The surface that this binder covered, on a 2Fe-2S ferredoxin from Pseudomonadota, was a short acidic helix flanked by loops, with a little of the neighbouring helix and strand. The binder, a 73-residue helical miniprotein, faced it with its second and fourth helices. All the structures and binding outcomes here were computed, and none was measured.

The target sequence: MPKLLVRKHELICPHEVILDVNEGDNLCEVLLKNEINIEHACEMSRACTTCHVVLRAGFNSVVAPEEDEEDLLDRAWGLEAESRLSCQVIVGKEDLEIEIPKYTINHARE

The starting binder: NMSPKEFRRRLEEVKKNREILVKGSRALLRYAIENRDKELAKIFMEFLREIKDLIPNPVIYKRMLLQARRVLQ

Backbone model:
Amino acid sequence: MPKLLVRKHELICPHEVILDVNEGDNLCEVLLKNEINIEHACEMSRACTTCHVVLRAGFNSVVAPEEDEEDLLDRAWGLEAESRLSCQVIVGKEDLEIEIPKYTINHARE
Amino acid sequence: NMSPKEFRRRLEEVKKNREILVKGSRALLRYAIENRDKELAKIFMEFLREIKDLIPNPVIYKRMLLQARRVLQ
């Protein structure tokens, strides 16, 4: 059973959290169910970058981003090499460690 | 499936059209990923080194490199 480590985020996840998750779980949904209230302004429709996270571990264990996700991420503030839209990430077989960007800009509201 | 020769030809077409450099490169990378084609992924990594200085955002370069490497895993 993979584990999800969520790094501390001043507003959204004030203390580091380790969650038990299942292969096949949607990362954004897991966060929300566990009261880690990441923004998801477009309701997971691939229209915004508010659910942006960085996969600090386990990046290769999940399905690669699709073209529309890549197009959105190219415009995301704080983009990193392992950045993903959490609503598009399905938990695989390996543990995940994520960091929520400190200052996220919702491009759908611009 | 696309041959290595045809894949190289399409990469050269992308290189010649700087307006679509990133988007065209990513489309060909996606083809290699979707087909789990390790040879095309290696060709893509060679190409990526050729265009490294043409990509203004080094994070975009690193993202493409990481995704090509996943095919080789």

Each step tried one or two mutations on the baseline, meaning the best design up to that point.

## Step 1: R63Q

Predicted binding after R63Q was far weaker. On the binder's fourth helix, Arg63 had formed a salt bridge with the target's Glu70, rested against Leu79 and Ala81, and hydrogen-bonded to the backbone of Glu80, Ala81 and Ser83. The variant could not be placed reliably, probably because glutamine lacks the charge and reach for that network.

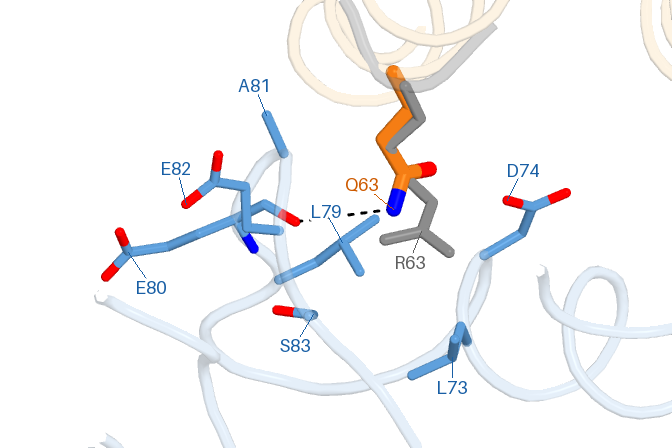
R63Q near the target's Leu79, Glu80, Ala81 and Ser83, with the old side chain gray, the new one orange and target residues blue. Dashes in these pictures mark polar contacts in a single prediction; the text counts only contacts that most of the models share.

## Step 2: R30V + I60V

The binder carrying R30V + I60V underperformed the baseline in predicted binding. Its second-helix Arg30 had hydrogen-bonded to the backbone of the target's Pro65 and lain against Glu67, while its Ile60 only grazed the target's Asp74. The variant's placement was uncertain. Losing the arginine seemed the likelier cause, though the mutations were not separated.

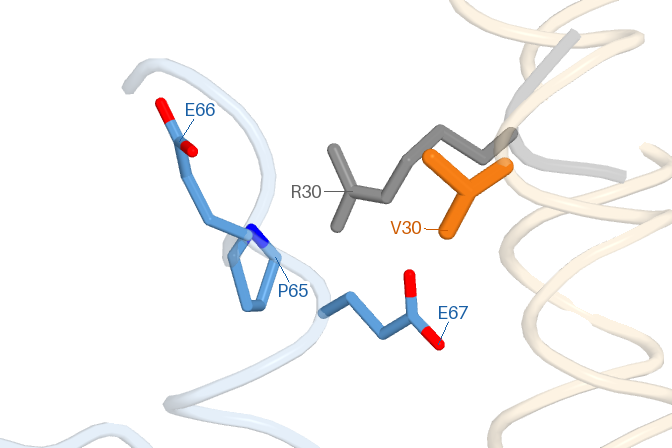
R30V beside the target's Pro65, Glu66 and Glu67.

## Step 3: L66I

What L66I produced was tighter predicted binding. On the binder's fourth helix, Leu66 had leaned on the target's Ala81 and Glu82. Isoleucine kept both and added Phe59, suggesting that its branching suited this partly nonpolar patch. It joined the baseline.

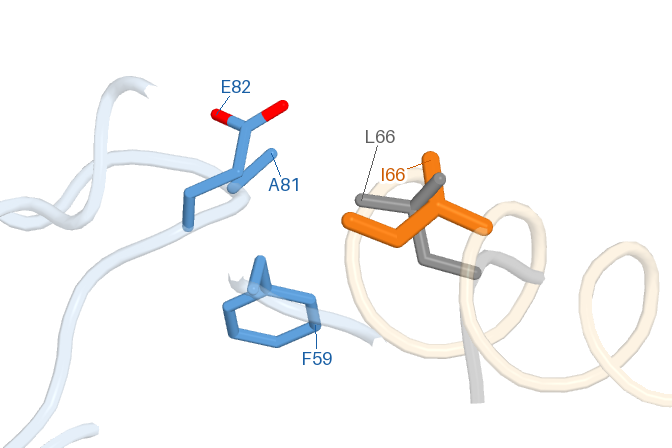
L66I with the target's Phe59, Ala81 and Glu82.

## Step 4: E34K + F47Y

E34K + F47Y came out ahead of the baseline in the prediction. Neither binder position had held a steady contact, and Tyr47, on the third helix, still had none. Lys34, on the second, just brushed the target's Glu66. Swapping an acid for a base near an acidic surface may have helped, but the credit belonged to the pair, and both were kept.

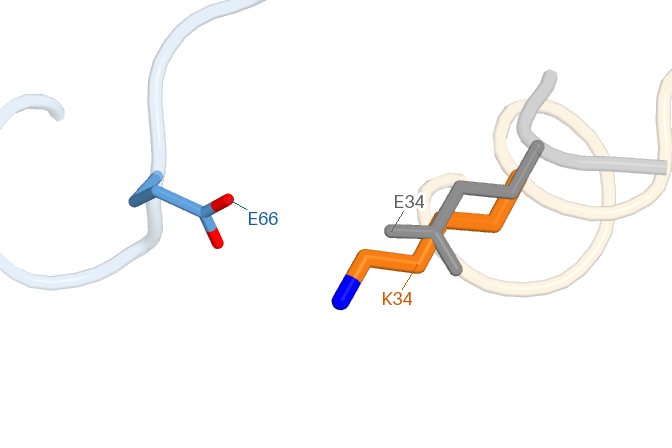
E34K near the target's Glu66.

## Step 5: R30N

Binding after R30N was predicted to be weaker. In this baseline, the binder's Arg30 formed salt bridges with the target's Glu66 and Glu67. Asparagine offered only a hydrogen bond to Glu67, and although the binder's Arg26 also settled against Glu67, that apparently did not make up for the lost charge.

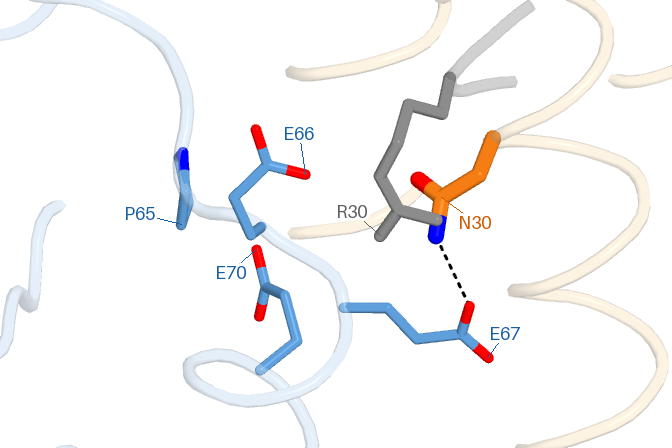
R30N among the target's Pro65, Glu66, Glu67 and Glu70.

## Step 6: K34R

With K34R, the binder roughly matched the baseline in computed binding. Arginine turned the lysine's glancing contact with the target's Glu66 into a salt bridge, yet brought no clear gain. Perhaps either positive charge sufficed here. Lys34 stayed.

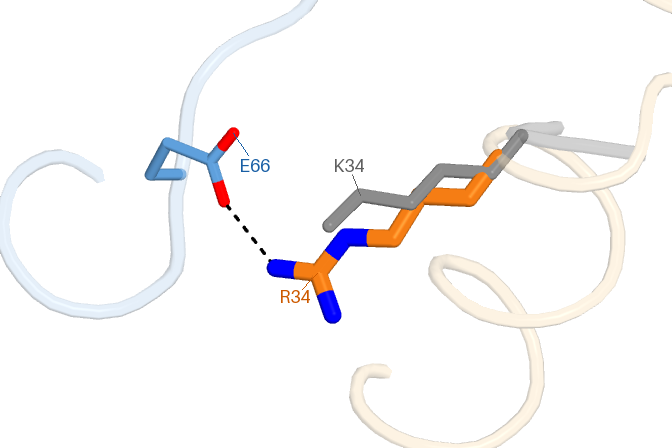
K34R beside the target's Glu66.

## Step 7: R26A

R26A produced much weaker predicted binding. From the binder's second helix, Arg26 had formed salt bridges with the target's Glu70, Asp71 and Asp74, while alanine made no lasting contact. The binder's Arg63 also lost the target's Leu79 and the Glu80 backbone, and came near the like-charged Arg84. Arg26 looked like an anchor on the acidic helix.

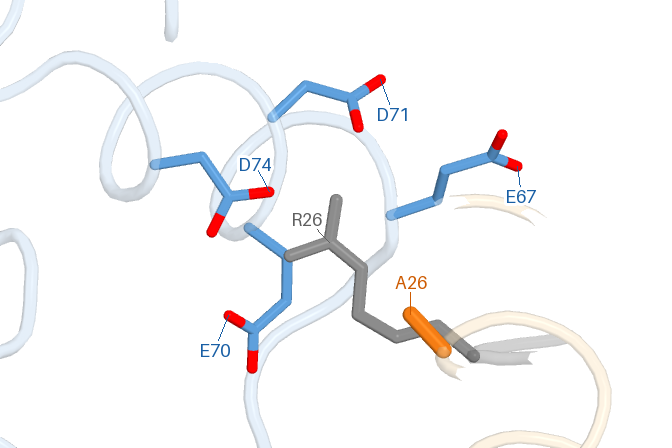
R26A facing the target's Glu67, Glu70, Asp71 and Asp74.

## Step 8: R26N + Q73T

R26N + Q73T finished far behind the baseline in modelled binding. The binder's Asn26 hydrogen-bonded to the target's Asp74, but the salt bridges were gone, and the binder's Arg63 changed contacts as in the previous step. At the binder's tail, Thr73 gave up a faint touch on the target's Asn60. The lost arginine probably mattered more.

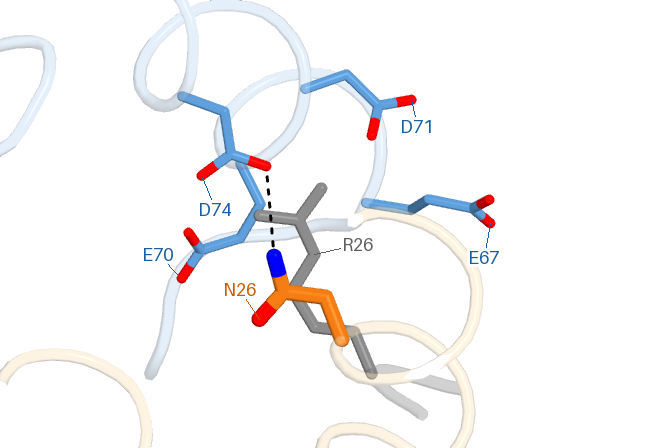
R26N facing the target's Glu67, Glu70, Asp71 and Asp74.

## Step 9: V59L

Computed binding after V59L was far weaker. On the binder's fourth helix, Val59 had nestled against the target's Leu79 and Glu80. Leucine kept only Glu80, and the binder's Arg63 lost Leu79 too, although its Arg70 gained the target's Val63. The larger side chain may have fitted poorly against this loop.

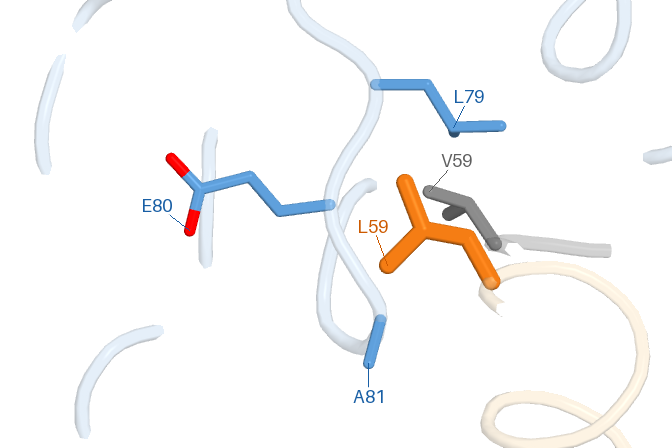
V59L against the target's Leu79, Glu80 and Ala81.

## Step 10: E13I + I66L

The binder with E13I + I66L was predicted to underperform the baseline. Position 13, on its first helix, made no steady contact either way, and Leu66 touched the target's Phe59, Ala81 and Glu82 just as isoleucine had. The contacts did not explain the loss, although it agreed with the earlier preference for isoleucine.

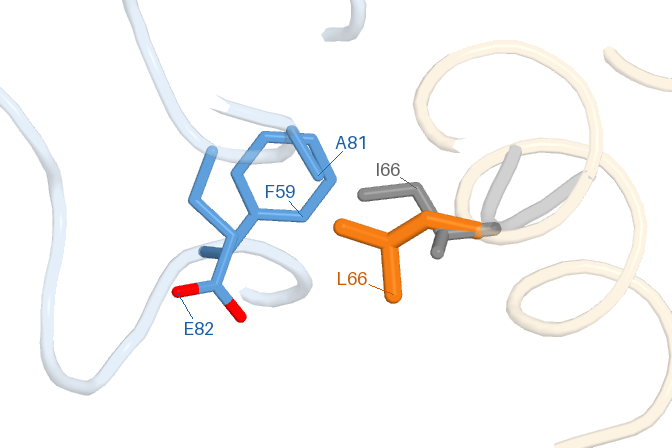
I66L with the target's Phe59, Ala81 and Glu82.

## Step 11: I33L + Q67R

What I33L + Q67R gave was weaker predicted binding. On the binder's second helix, Leu33 lost the contact that isoleucine had made with the target's Ala64. On the fourth, Arg67 replaced glutamine's hydrogen bond to the target's Glu70 with a salt bridge. Either mutation could have been responsible, but an added salt bridge did not guarantee a gain.

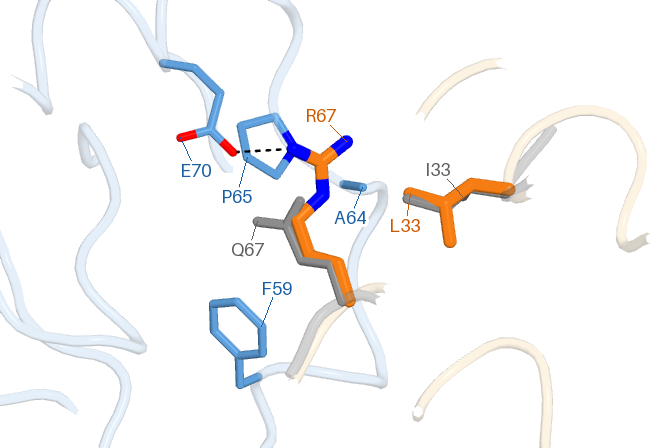
I33L + Q67R with the target's Phe59, Ala64, Pro65 and Glu70.

## Step 12: R26D + R30H

R26D + R30H landed far behind the baseline in the prediction, with no dependable binding arrangement. The binder lost arginines that had paired with the target's Glu66, Glu67, Glu70, Asp71 and Asp74. Aspartate would be expected to repel those acids, and histidine is usually uncharged.

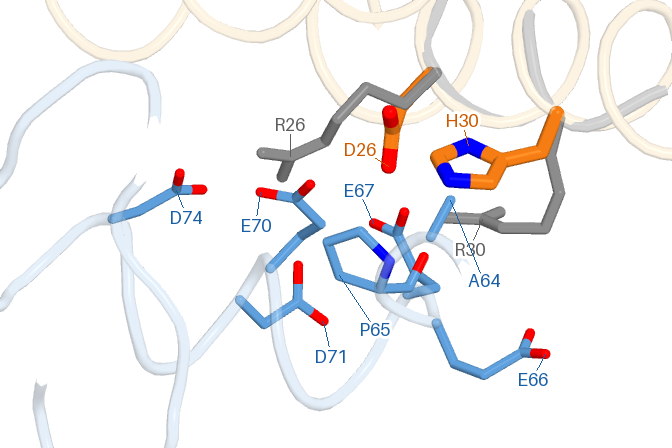
R26D + R30H, laid onto the earlier design's pose, near the target's Glu66, Glu67, Glu70, Asp71 and Asp74.

## Step 13: R26Q + Q67R

Predicted binding after R26Q + Q67R was much weaker, and again the binder found no trustworthy position. Its Arg26 had paired with the target's acidic helix, and its Gln67 had hydrogen-bonded to the target's Glu70. The net charge was unchanged, which suggested that where the arginine sat mattered.

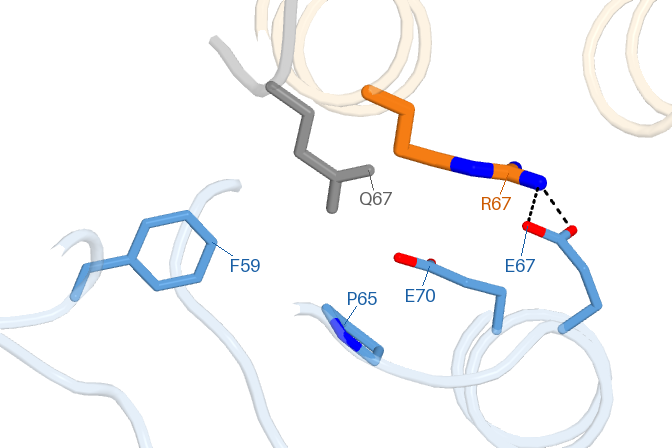
Q67R near the target's Phe59, Pro65, Glu67 and Glu70.

## Step 14: Q67M + R70A

The binder carrying Q67M + R70A outperformed the baseline in predicted binding. Its Met67 traded the hydrogen bond with the target's Glu70 for nonpolar contact with Phe59 and Pro65. Its Ala70, also on the fourth helix, still touched the target's Asn60 but gave up hydrogen bonds to the Asn60 and Val62 backbone.

Meanwhile the binder's Arg63 settled against the target's Glu70, neared Arg84, and lost Leu79 and the Glu80 backbone. That shift had largely accompanied losses earlier, so it was a poor guide to outcome. Covering the nonpolar patch may have outweighed the lost hydrogen bonds, though neither mutation was tested alone. Both were carried forward.

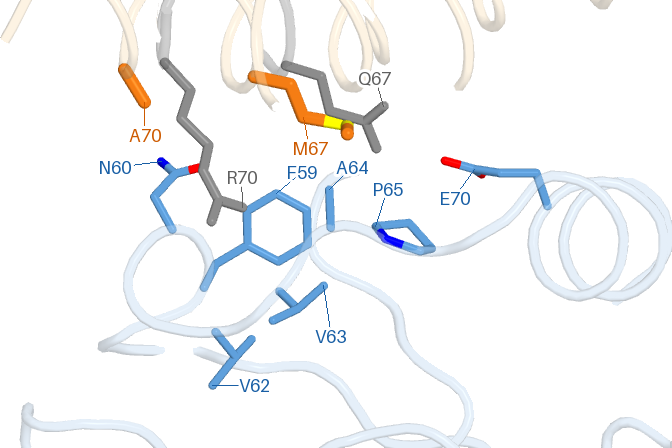
Q67M + R70A with the target's Phe59, Asn60, Val62, Pro65 and Glu70.

## Step 15: R26V

R26V produced far weaker modelled binding. The binder's Arg26 had by now added the target's Glu67 to its salt bridges with Glu70, Asp71 and Asp74, whereas valine only skimmed Glu70. The damage seemed to spread: the binder's Lys34 lost its salt bridge to the target's Glu66, its Met67 left Pro65, and its Arg63 lay less closely against Glu70.

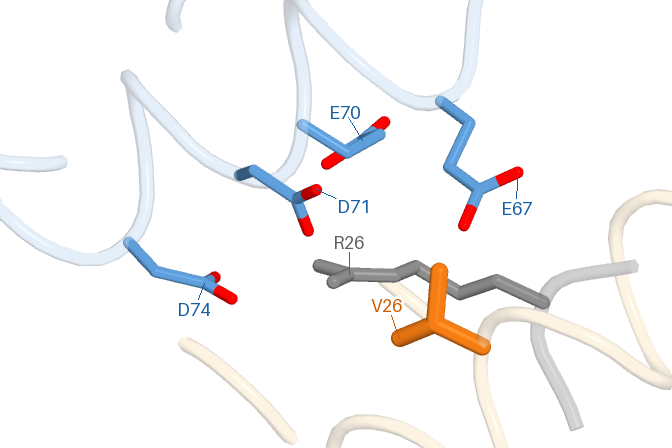
R26V facing the target's Glu67, Glu70, Asp71 and Asp74.

## Step 16: K62E + A70R

K62E + A70R came out behind the baseline in computed binding. The binder's restored Arg70 regained a hydrogen bond to the backbone of the target's Val62. Its Glu62, on the fourth helix, touched the target's Ala81 as lysine had. Negative charge near the target's Glu80 and Glu82 may have been costly, but the pair left that unresolved.

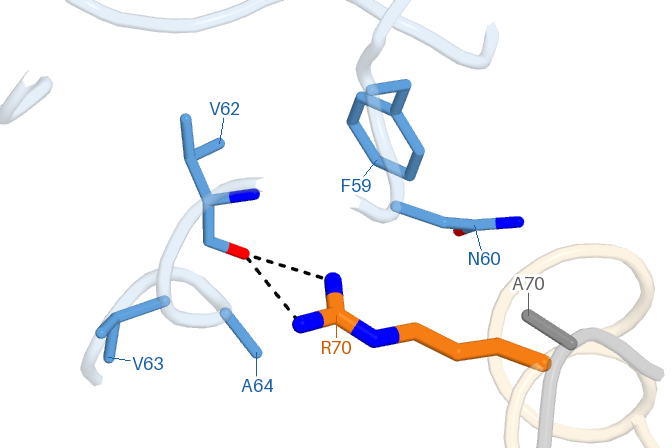
A70R near the target's Phe59, Asn60 and Val62.

## Step 17: R30Y

Binding after R30Y was predicted to be far weaker. The binder's Arg30 had held the target's Pro65 backbone and Glu67. Tyrosine instead lay against the target's Glu70 and hydrogen-bonded to it, while the binder's Arg26 lost its salt bridge to Asp71. The neutral ring apparently replaced the charge poorly and may have disturbed its neighbour.

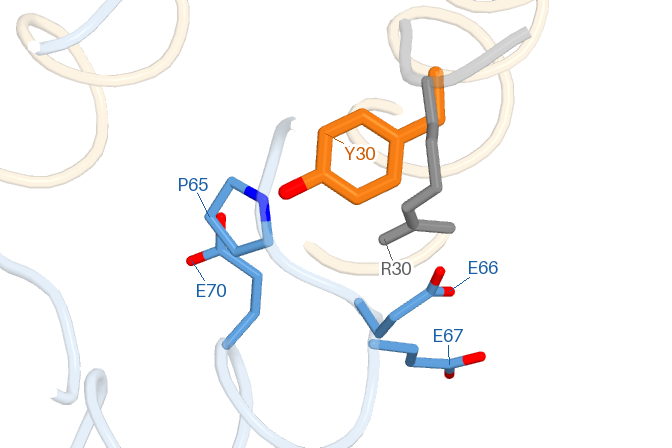
R30Y among the target's Pro65, Glu66, Glu67 and Glu70.

## Step 18: R26I

With R26I, the binder fell far short of the baseline in predicted binding. Isoleucine made no stable contact where arginine had paired with the target's Glu67, Glu70, Asp71 and Asp74. The binder's Ile60 gained contact with Asp74, but nonpolar contact seemed no substitute for charge there.

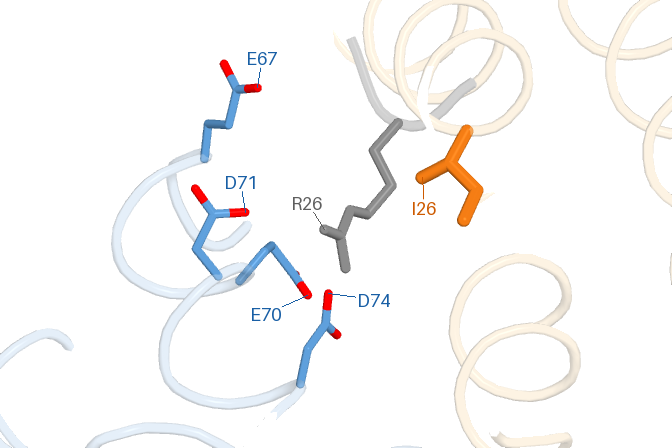
R26I facing the target's Glu67, Glu70, Asp71 and Asp74.

## What the predictions favored

The best design came from step 14 and carried E34K + F47Y + L66I + Q67M + R70A. It was predicted to bind far better than the starting binder, with a confidently modelled interface.

Its sequence: NMSPKEFRRRLEEVKKNREILVKGSRALLRYAIKNRDKELAKIFMEYLREIKDLIPNPVIYKRMLIMARAVLQ

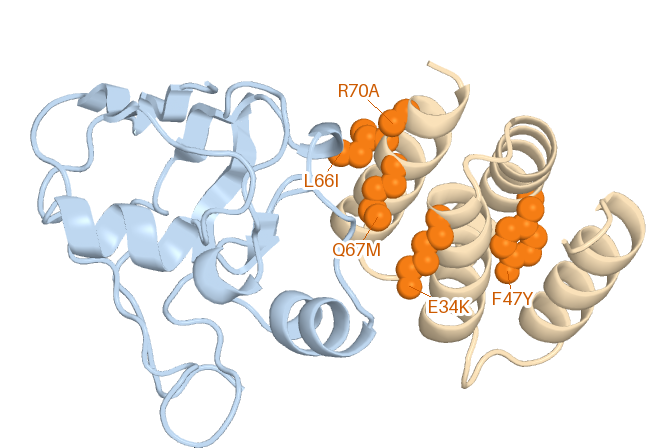
The whole final complex, with the target pale blue, the binder pale orange and the side chains that differ from the start as orange spheres.

Along the target's acidic stretch, from Glu66 to Asp74, the predictions favored long, positive side chains. The binder's Arg26 and Arg30 carried that side, and every variant that replaced either fared worse. The binder's Lys23 paired with the target's Asp71 but was never varied, and lysine or arginine served about equally at binder position 34.

On the fourth helix, the predictions favored Arg63, linking the target's Glu70 to the backbone of Ala81 and Ser83, and the compact Val59 against the target's Leu79. Around the target's Phe59 they favored nonpolar side chains: Ile66 and, as a jointly tested pair, Met67 with the small Ala70.

The changes to avoid, by these predictions, were neutral or acidic replacements for the anchoring arginines, leucine at binder position 59, and perhaps an acid at 62. Extra salt bridges or hydrogen bonds did not reliably help, so the favored design matched each patch, with positive charge over the acids and close nonpolar contact beside them.